User: The target is a bacterial DinB family protein.

Target sequence: MASAADLSANIQNALKGYLDELRLAEQHWERAPVSSGEGEEAWNARQVAEHIAGAATFFGAGIATALGVPGPERRQPQFAAVADAVAGTESAHHALLGVVGGLSEEQIALEFEAPRFGKTTVANLAGIVAFHLTDHAGQLKKLREG

Starting binder: SEEREEARETILRMFQAIRFELAMNEADEEEIEALEELREAFVAGTMTAEEREEFARRQRENGQPRDNLAELLDIALA

Computed backbone of the complex, before any changes:
């Protein structure tokens, strides 16, 4: 059974890899991707960063609300510069980790209904957070390379 | 096999990530249901070529495009 510490460590590891790529985005912060596409495929690095930070507050707020514990408010940040994005992303994930890290084994495994997502657990959502960070770190790398 | 199981876990994570993107964007019930039908076809091993292409489109629009998605699906559905 995964613990709050295990879930937190997985998110922290994914966050570290994501931030490594984010810190390299200054020279192409608002450069459009090479191929045009629809939806997220069309995003520049700034838009990816704003999405990731916003998603972390959405995860944190959703978990906290579902379990009736204190948590962050959902926000959709705007980042003018890479330094703002790094600080904002760290802040958003610190809040999320605070919610997750305070949970008992019972709360981590408890099934609950997430609005518009369906039945899930904190363990499952934490896995999605780590996957989401890793996925978009790859997107940032592609934007950097070109 | 371990390779197939890993591929299946990855595809299922992609479905969950897209589902979460739809929730964040307050997508309507029709959009959510369409994604669920694709996931059910994947789980059942009955994805058609049209369904695989639809999933690839959703991945591009709601996640990072993956050059190896077709290969990953082949492994997962083998």
């Amino acid at each position: 059974m995964a613990s709050a510490a295990d879930l937190s460590a997985n998110i922290q590891n994914a966050l570290k890899g994501y931030l490594d790529e984010l810190r390299l985005a200054e020279q192409h912060w608002e450069r459009a991707p090479v191929s045009s596409g629809e939806g997220e495929e069309a995003w520049n690095a700034r838009q990816v960063a704003e999405h990731i930070a916003g998603a972390a507050t959405f995860f944190g707020a959703g978990i906290a609300t579902a379990l009736g514990v204190p948590g962050p408010e959902r926000r959709q940040p705007q980042f003018a510069a890479v330094a703002d994005a790094v600080a904002g992303t760290e802040s958003a994930h610190h809040a999320l980790l605070g919610v997750v890290g305070g949970l008992s084994e019972e709360q981590i495994a408890l099934e609950f209904e997430a609005p518009r997502f369906g039945k899930t657990t904190v363990a499952n959502l934490a896995g999605i957070v780590a996957f989401h960070l890793t996925d978009h770190a790859g997107q940032l790398k592609k934007l950097r390379e070109g | 096999s371990e390779e197939r199981e890993e591929a299946r876990e990855t595809i299922l994570r992609m479905f969950q990530a897209i589902r979460f993107e739809l929730a964040m964007n307050e997508a309507d019930e029709e959009e959510i249901e369409a994604l669920e039908e694709l996931r059910e076809a994947f789980v059942a091993g009955t994805m058609t070529a049209e369904e695989r292409e639809e999933f690839a489109r959703r991945q591009r629009e709601n996640g990072q495009p993956r050059d190896n998605l077709a290969e990953l699906l082949d492994i997962a559905l083998a």

Expert: All structures and binding effects here are computed, not measured.

User: The first candidate changes binder arginine 13 to glutamine and arginine 66 to glutamate. What happens?

Expert: Arg13 rests on target Gly127 and Phe131, and Arg66 forms a salt bridge with target Asp135. Computed binding goes down. Gln13 keeps only Phe131, and Glu66 has no stable partner, plausibly because Asp135 repels it. The starting binder remains the parent sequence.

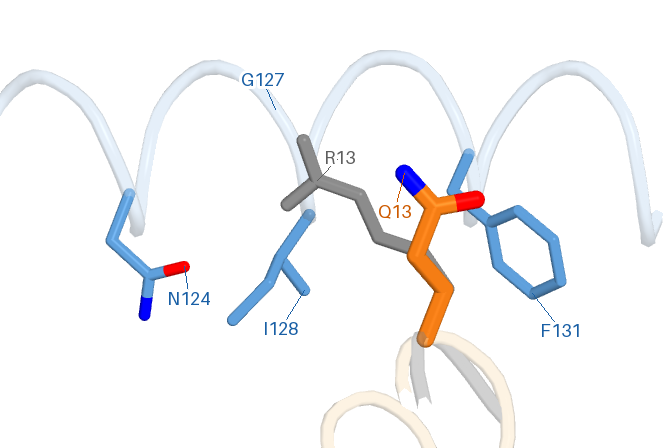
Arginine 13 to glutamine near Gly127 and Phe131, with the old side chain gray, the new one orange and target residues blue. Only one of the repeated predictions is pictured each time, with dashes for its possible hydrogen bonds; some don't hold up in repeat predictions, and the text doesn't count them.

User: What about arginine 19 to histidine with glutamate 26 to proline?

Expert: Arg19 hydrogen-bonds to the backbone of target Arg116 and Phe117 and lies against Phe117, while Glu26 leans on Arg116. The predicted effect is neutral, so neither mutation is kept. His19 retains the Arg116 bond and Phe117 packing, and Pro26 still meets Arg116, which may explain the tolerance.

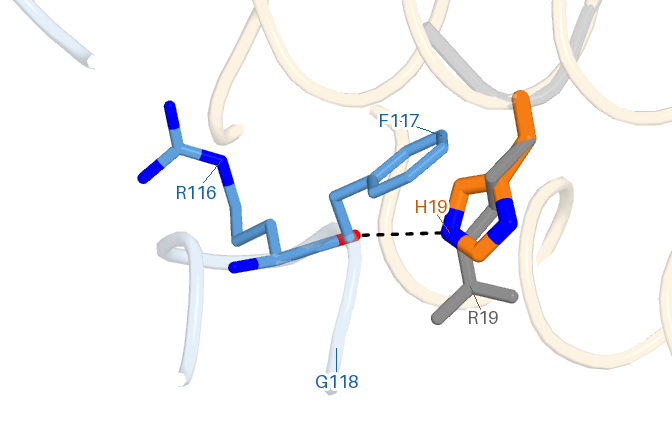
Arginine 19 to histidine beside target Arg116 and Phe117.

User: And arginine 13 to asparagine, arginine 19 to valine and asparagine 62 to glutamine?

Expert: The arginines contact target Gly127, Phe131, Arg116 and Phe117, while Asn62 grazes target Glu40. Computed binding goes down sharply. Asn13 loses its contacts, Val19 packs on Phe117 without hydrogen bonds, and Gln62 stays peripheral. Either arginine's loss could be responsible.

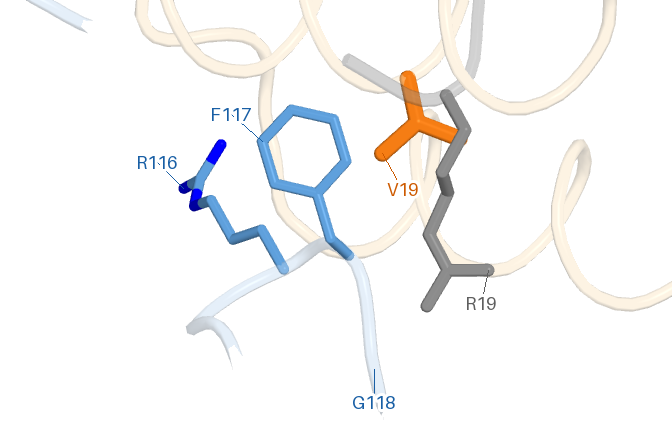
Arginine 19 to valine near target Arg116 and Phe117.

User: How about arginine 13 to leucine, alanine 17 to threonine and arginine 19 to lysine?

Expert: In the binder's first helix, Arg13 and Ala17 share target Phe131, and Arg19 bonds to the target backbone. The predicted effect is positive, and this becomes the parent sequence. Leu13 covers Phe131, binder Thr10 joins it, Thr17 also reaches target His132, and Lys19 keeps the Phe117 bond. Better nonpolar packing around Phe131 may be the shared benefit.

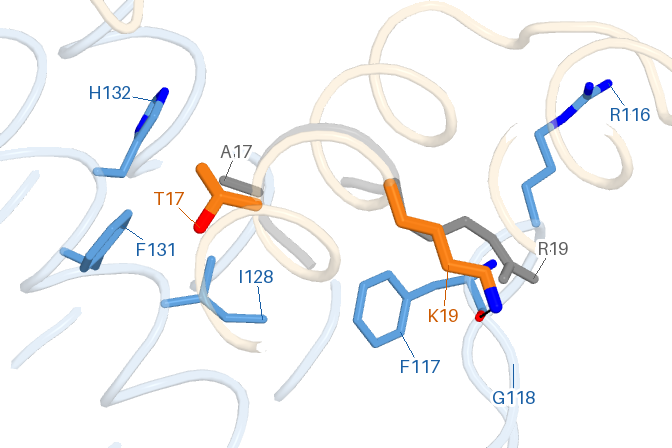
Arginine 19 to lysine and alanine 17 to threonine, with target Phe117, Phe131 and His132.

User: What do glutamate 21 to tyrosine and aspartate 28 to tyrosine do?

Expert: Glu21 hydrogen-bonds to target His51 and His132, close to the like-charged Glu40. Asp28 has no lasting contact. The predicted effect is strongly negative. Tyr21 still bonds to both histidines and Tyr28 brushes target Arg116, but binder Met24 and Arg60 lose contacts. The bulky ring at 21 may displace the binder.

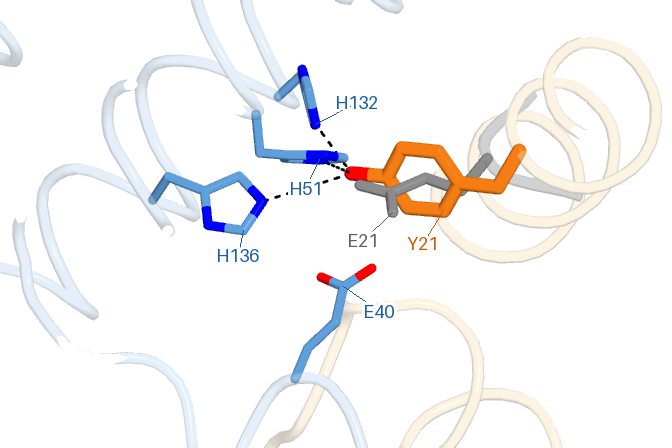
Glutamate 21 to tyrosine among target Glu40, His51 and His132.

User: Suppose we change phenylalanine 20 to leucine and glutamate 61 to phenylalanine?

Expert: Phe20 nestles among target Phe58, Phe59 and Phe117. Glu61 pairs backbones with target Glu40 and sits near Glu38. Computed binding goes down steeply. Leu20 still reaches those rings, plus target Ile128, while Phe61 moves to target Asp135 and Gln139. Lost aromatic packing or lost backbone pairing could account for it.

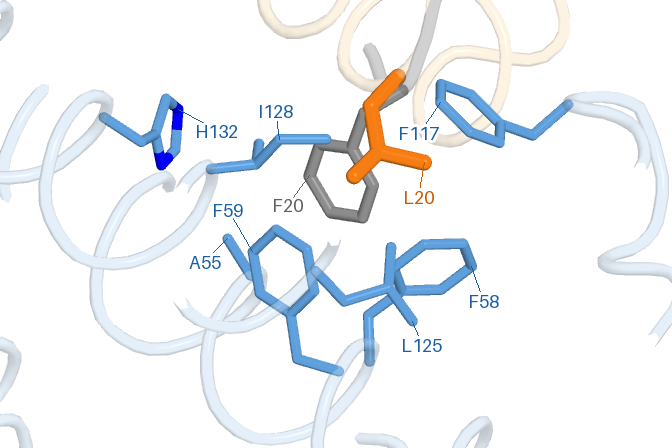
Phenylalanine 20 to leucine among target Phe58, Phe59 and Phe117.

User: What about asparagine 62 to phenylalanine and glycine 63 to leucine?

Expert: Asn62 only skims target Glu40 and His136, and the Gly63 backbone bonds to Glu40. Computed binding goes up, and both mutations enter the parent sequence. Phe62 remains marginal, but Leu63 packs against target Asp135, and binder Gln64 gains hydrogen bonds to Asp135 and target Lys142. The loop probably settles into a better position.

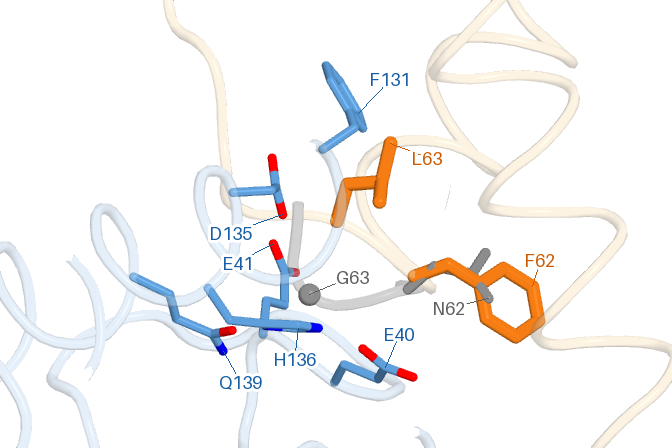
Glycine 63 to leucine and asparagine 62 to phenylalanine near target Glu40, Asp135 and His136.

User: And glutamine 16 to serine, phenylalanine 20 to isoleucine and glutamate 21 to serine?

Expert: Gln16 touches target Ile128, Phe20 fills the aromatic pocket, and Glu21 bonds to target His51 and His132. The predicted effect is heavily negative, with no reliable binding arrangement to inspect. Shrinking these side chains together probably removes too much support.

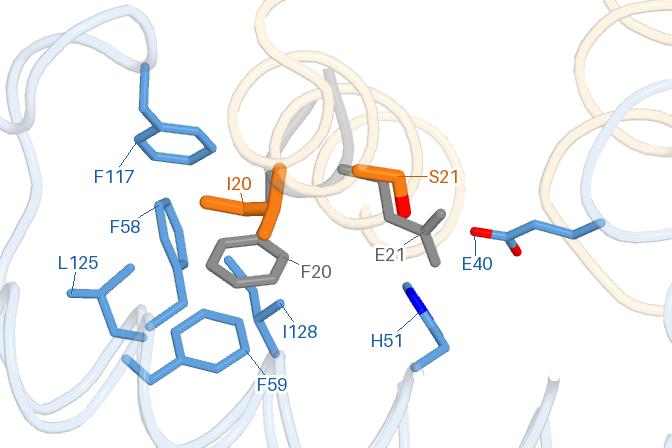
Phenylalanine 20 to isoleucine and glutamate 21 to serine, with target His51, Phe58 and Phe59.

User: How does a candidate with glutamate 26 to phenylalanine, proline 65 to leucine and arginine 66 to glycine fare?

Expert: Glu26 contacts target Arg116, the Pro65 backbone bonds to target Lys142, and Arg66 pairs with target Asp135. Computed binding goes down a long way. Phe26 preserves its contacts and Leu65 shifts to target Thr134 and Asp135, but Gly66 holds nothing. Losing Arg66 is a plausible cause, as in the first candidate.

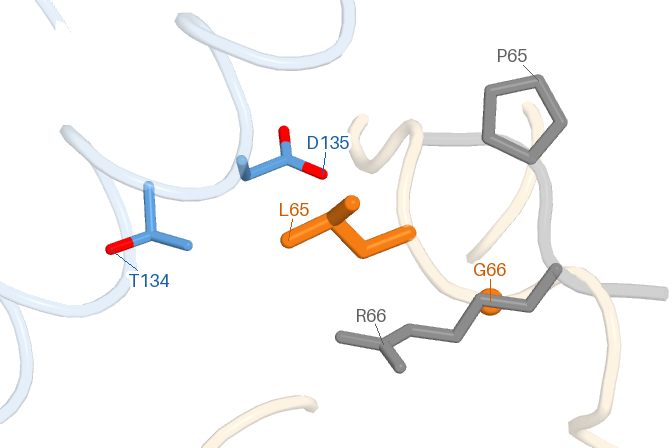
Proline 65 to leucine and arginine 66 to glycine near target Thr134 and Asp135, with the old binder overlaid on the new pose.

User: What of phenylalanine 20 to methionine with proline 65 to glycine?

Expert: Phe20 touches target Phe58, Phe59, Phe117 and Ile128, and Pro65 bonds to target Lys142. Computed binding is about unchanged, so the parent sequence stays. Met20 reaches the same partners, perhaps because its flexible chain molds to the pocket. The Gly65 backbone bonds to target Asp135 instead.

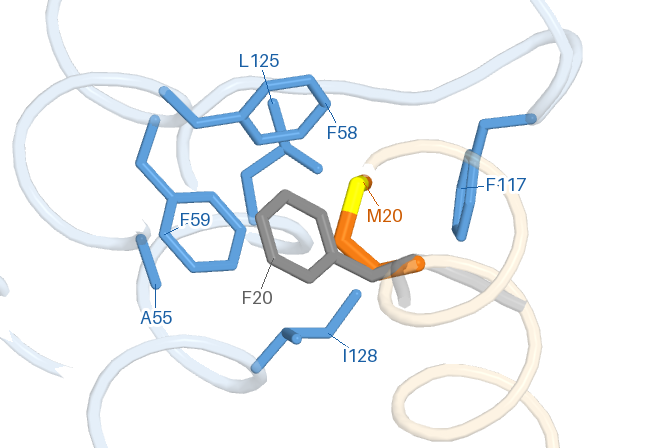
Phenylalanine 20 to methionine among target Phe58, Phe59, Phe117 and Ile128.

User: And leucine 13 to asparagine, phenylalanine 20 to lysine and glutamine 64 to alanine?

Expert: Leu13 covers target Phe131, Phe20 occupies the pocket, and Gln64 bonds to target Asp135 and Lys142. The predicted effect is severely negative, and no dependable complex emerges. Burying a charge at 20 is likely costly, though the other mutations may contribute.

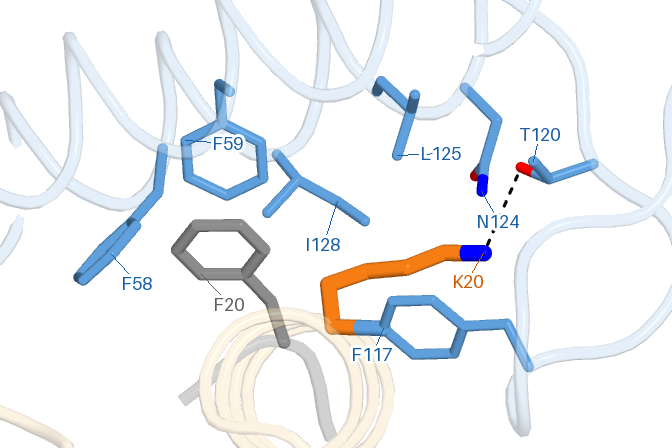
Phenylalanine 20 to lysine near target Phe58, Phe59 and Phe117.

User: What if leucine 13 to asparagine comes with lysine 19 to phenylalanine?

Expert: Leu13 lies on target Phe131, and Lys19 bonds to the backbone of target Phe117. Computed binding goes down greatly. The new residues still touch those rings, but Phe19 cannot donate the hydrogen bond, and binder Thr17 leaves Phe131. Polar asparagine is also probably a poor cover for an aromatic surface.

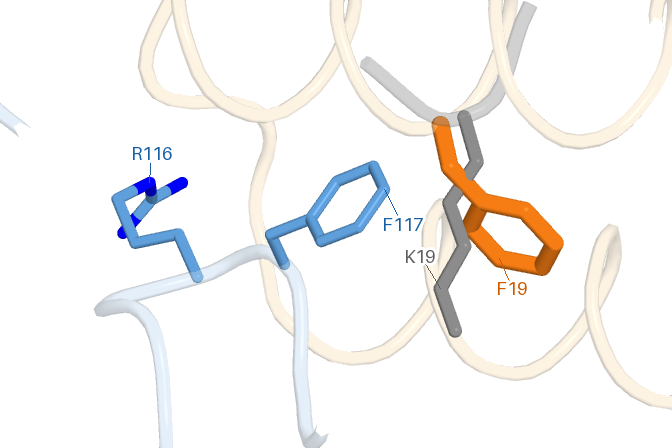
Lysine 19 to phenylalanine beside target Arg116 and Phe117.

User: How about glutamine 64 to proline and proline 65 to glycine?

Expert: Gln64 lies along target Asp135, Gly138 and Gln139, and both residues bond to target Lys142. The predicted effect is positive, giving a new parent sequence. Pro64 packs against target Glu40, Glu41 and Gln139 and bonds to Lys142 through its backbone. Gly65 bonds to Asp135, and binder Arg66 reaches target Phe131. A rigid residue followed by a flexible one may let the loop fit more closely.

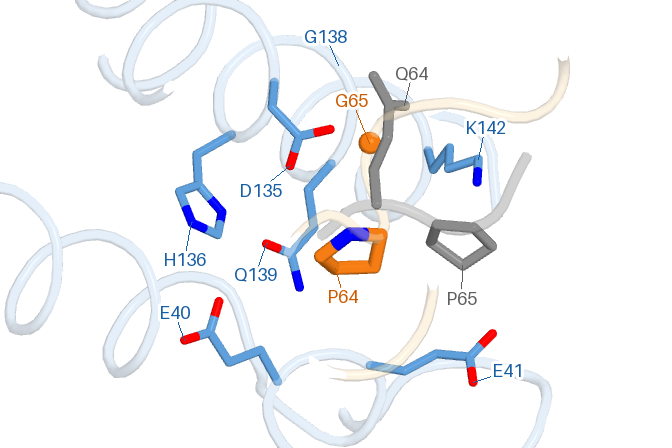
Glutamine 64 to proline and proline 65 to glycine near target Glu40, Glu41, Asp135 and Lys142.

User: What follows from lysine 19 to leucine, arginine 60 to tyrosine and glycine 65 to proline?

Expert: Lys19 and Gly65 bond to target Phe117 and Asp135 respectively, and Arg60 rests on target Glu41. Computed binding goes down markedly. Leu19 keeps only its packing, Tyr60 hardly reaches the target, and Pro65 trades Asp135 for Glu41 and Lys142. The lost hydrogen bonds may both matter.

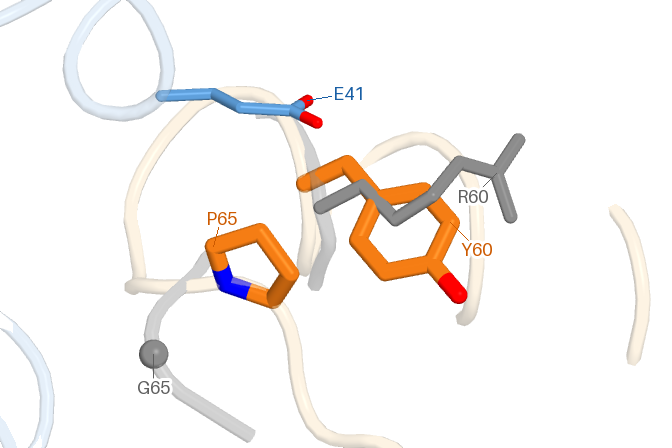
Glycine 65 to proline and arginine 60 to tyrosine near target Glu41, with the old binder overlaid on the new pose.

User: And phenylalanine 20 to arginine, alanine 23 to phenylalanine and leucine 63 to lysine?

Expert: Phe20 sits in the pocket, Ala23 against target Arg116 and Phe117, and Leu63 on target Asp135. The predicted effect is strongly negative, leaving no trustworthy placement. A buried charge at 20 and crowding at 23 are both possible causes.

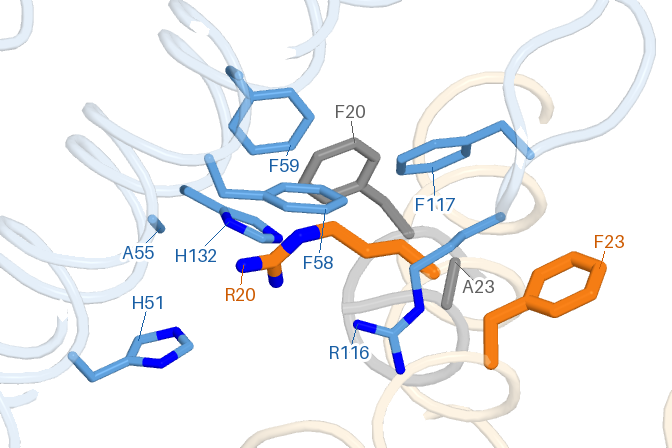
Phenylalanine 20 to arginine and alanine 23 to phenylalanine near target Phe58, Arg116 and Phe117.

User: What about phenylalanine 20 to valine, alanine 27 to serine and glycine 65 to proline?

Expert: Phe20 now reaches as far as target Leu125, while the Ala27 and Gly65 backbones bond to target Arg116 and Asp135. Computed binding goes down. Ser27 keeps its bond, but Val20 misses Leu125 and Pro65 loses Asp135, so either may be responsible. The contacts do not explain why this decline is milder than that of the Leu20 candidate.

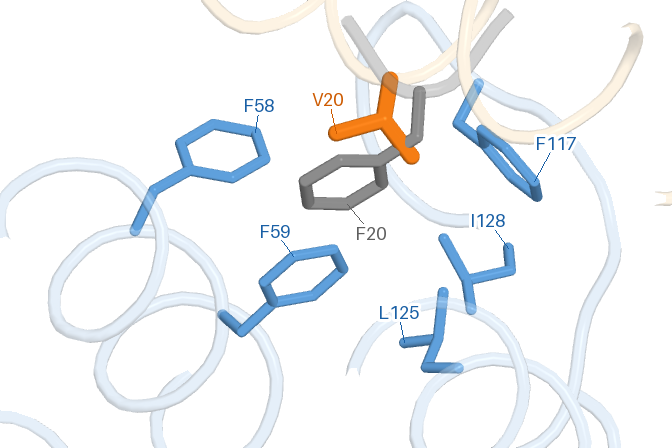
Phenylalanine 20 to valine among target Phe58, Phe59, Phe117 and Leu125.

User: Which design is best overall, and what does this target want?

Expert: The best carries Leu13, Thr17, Lys19, Phe62, Leu63, Pro64 and Gly65. Its computed binding is far above the start, and its interface is confidently predicted.

Final sequence: SEEREEARETILLMFQTIKFELAMNEADEEEIEALEELREAFVAGTMTAEEREEFARRQREFLPGRDNLAELLDIALA

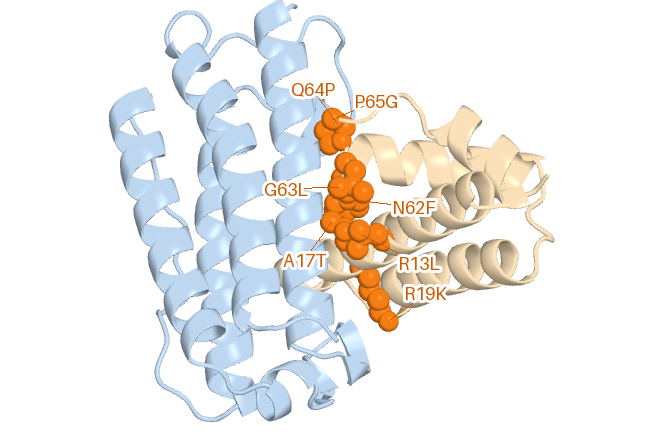
The final complex, with the target pale blue, the binder pale orange and mutated side chains as orange spheres.

The predictions favor phenylalanine at binder position 20, in the pocket of target Phe58, Phe59 and Phe117, with methionine apparently tolerated. They also favor Leu13 and Thr17 over target Phe131, a hydrogen-bond donor at 19 for the backbone around target Phe117, and Glu21 facing target His51 and His132. In the binder's loop, they favor Leu63, Pro64, Gly65 and Arg66 around target Asp135, with Asp67 pairing with target Lys142.

They argue against charged or branched aliphatic residues at 20, asparagine or glutamine at 13, nonpolar residues at 19, replacing Glu21 or Arg66, and consecutive prolines at 64 and 65. Because mutations always come in groups, these preferences for individual positions remain inferences.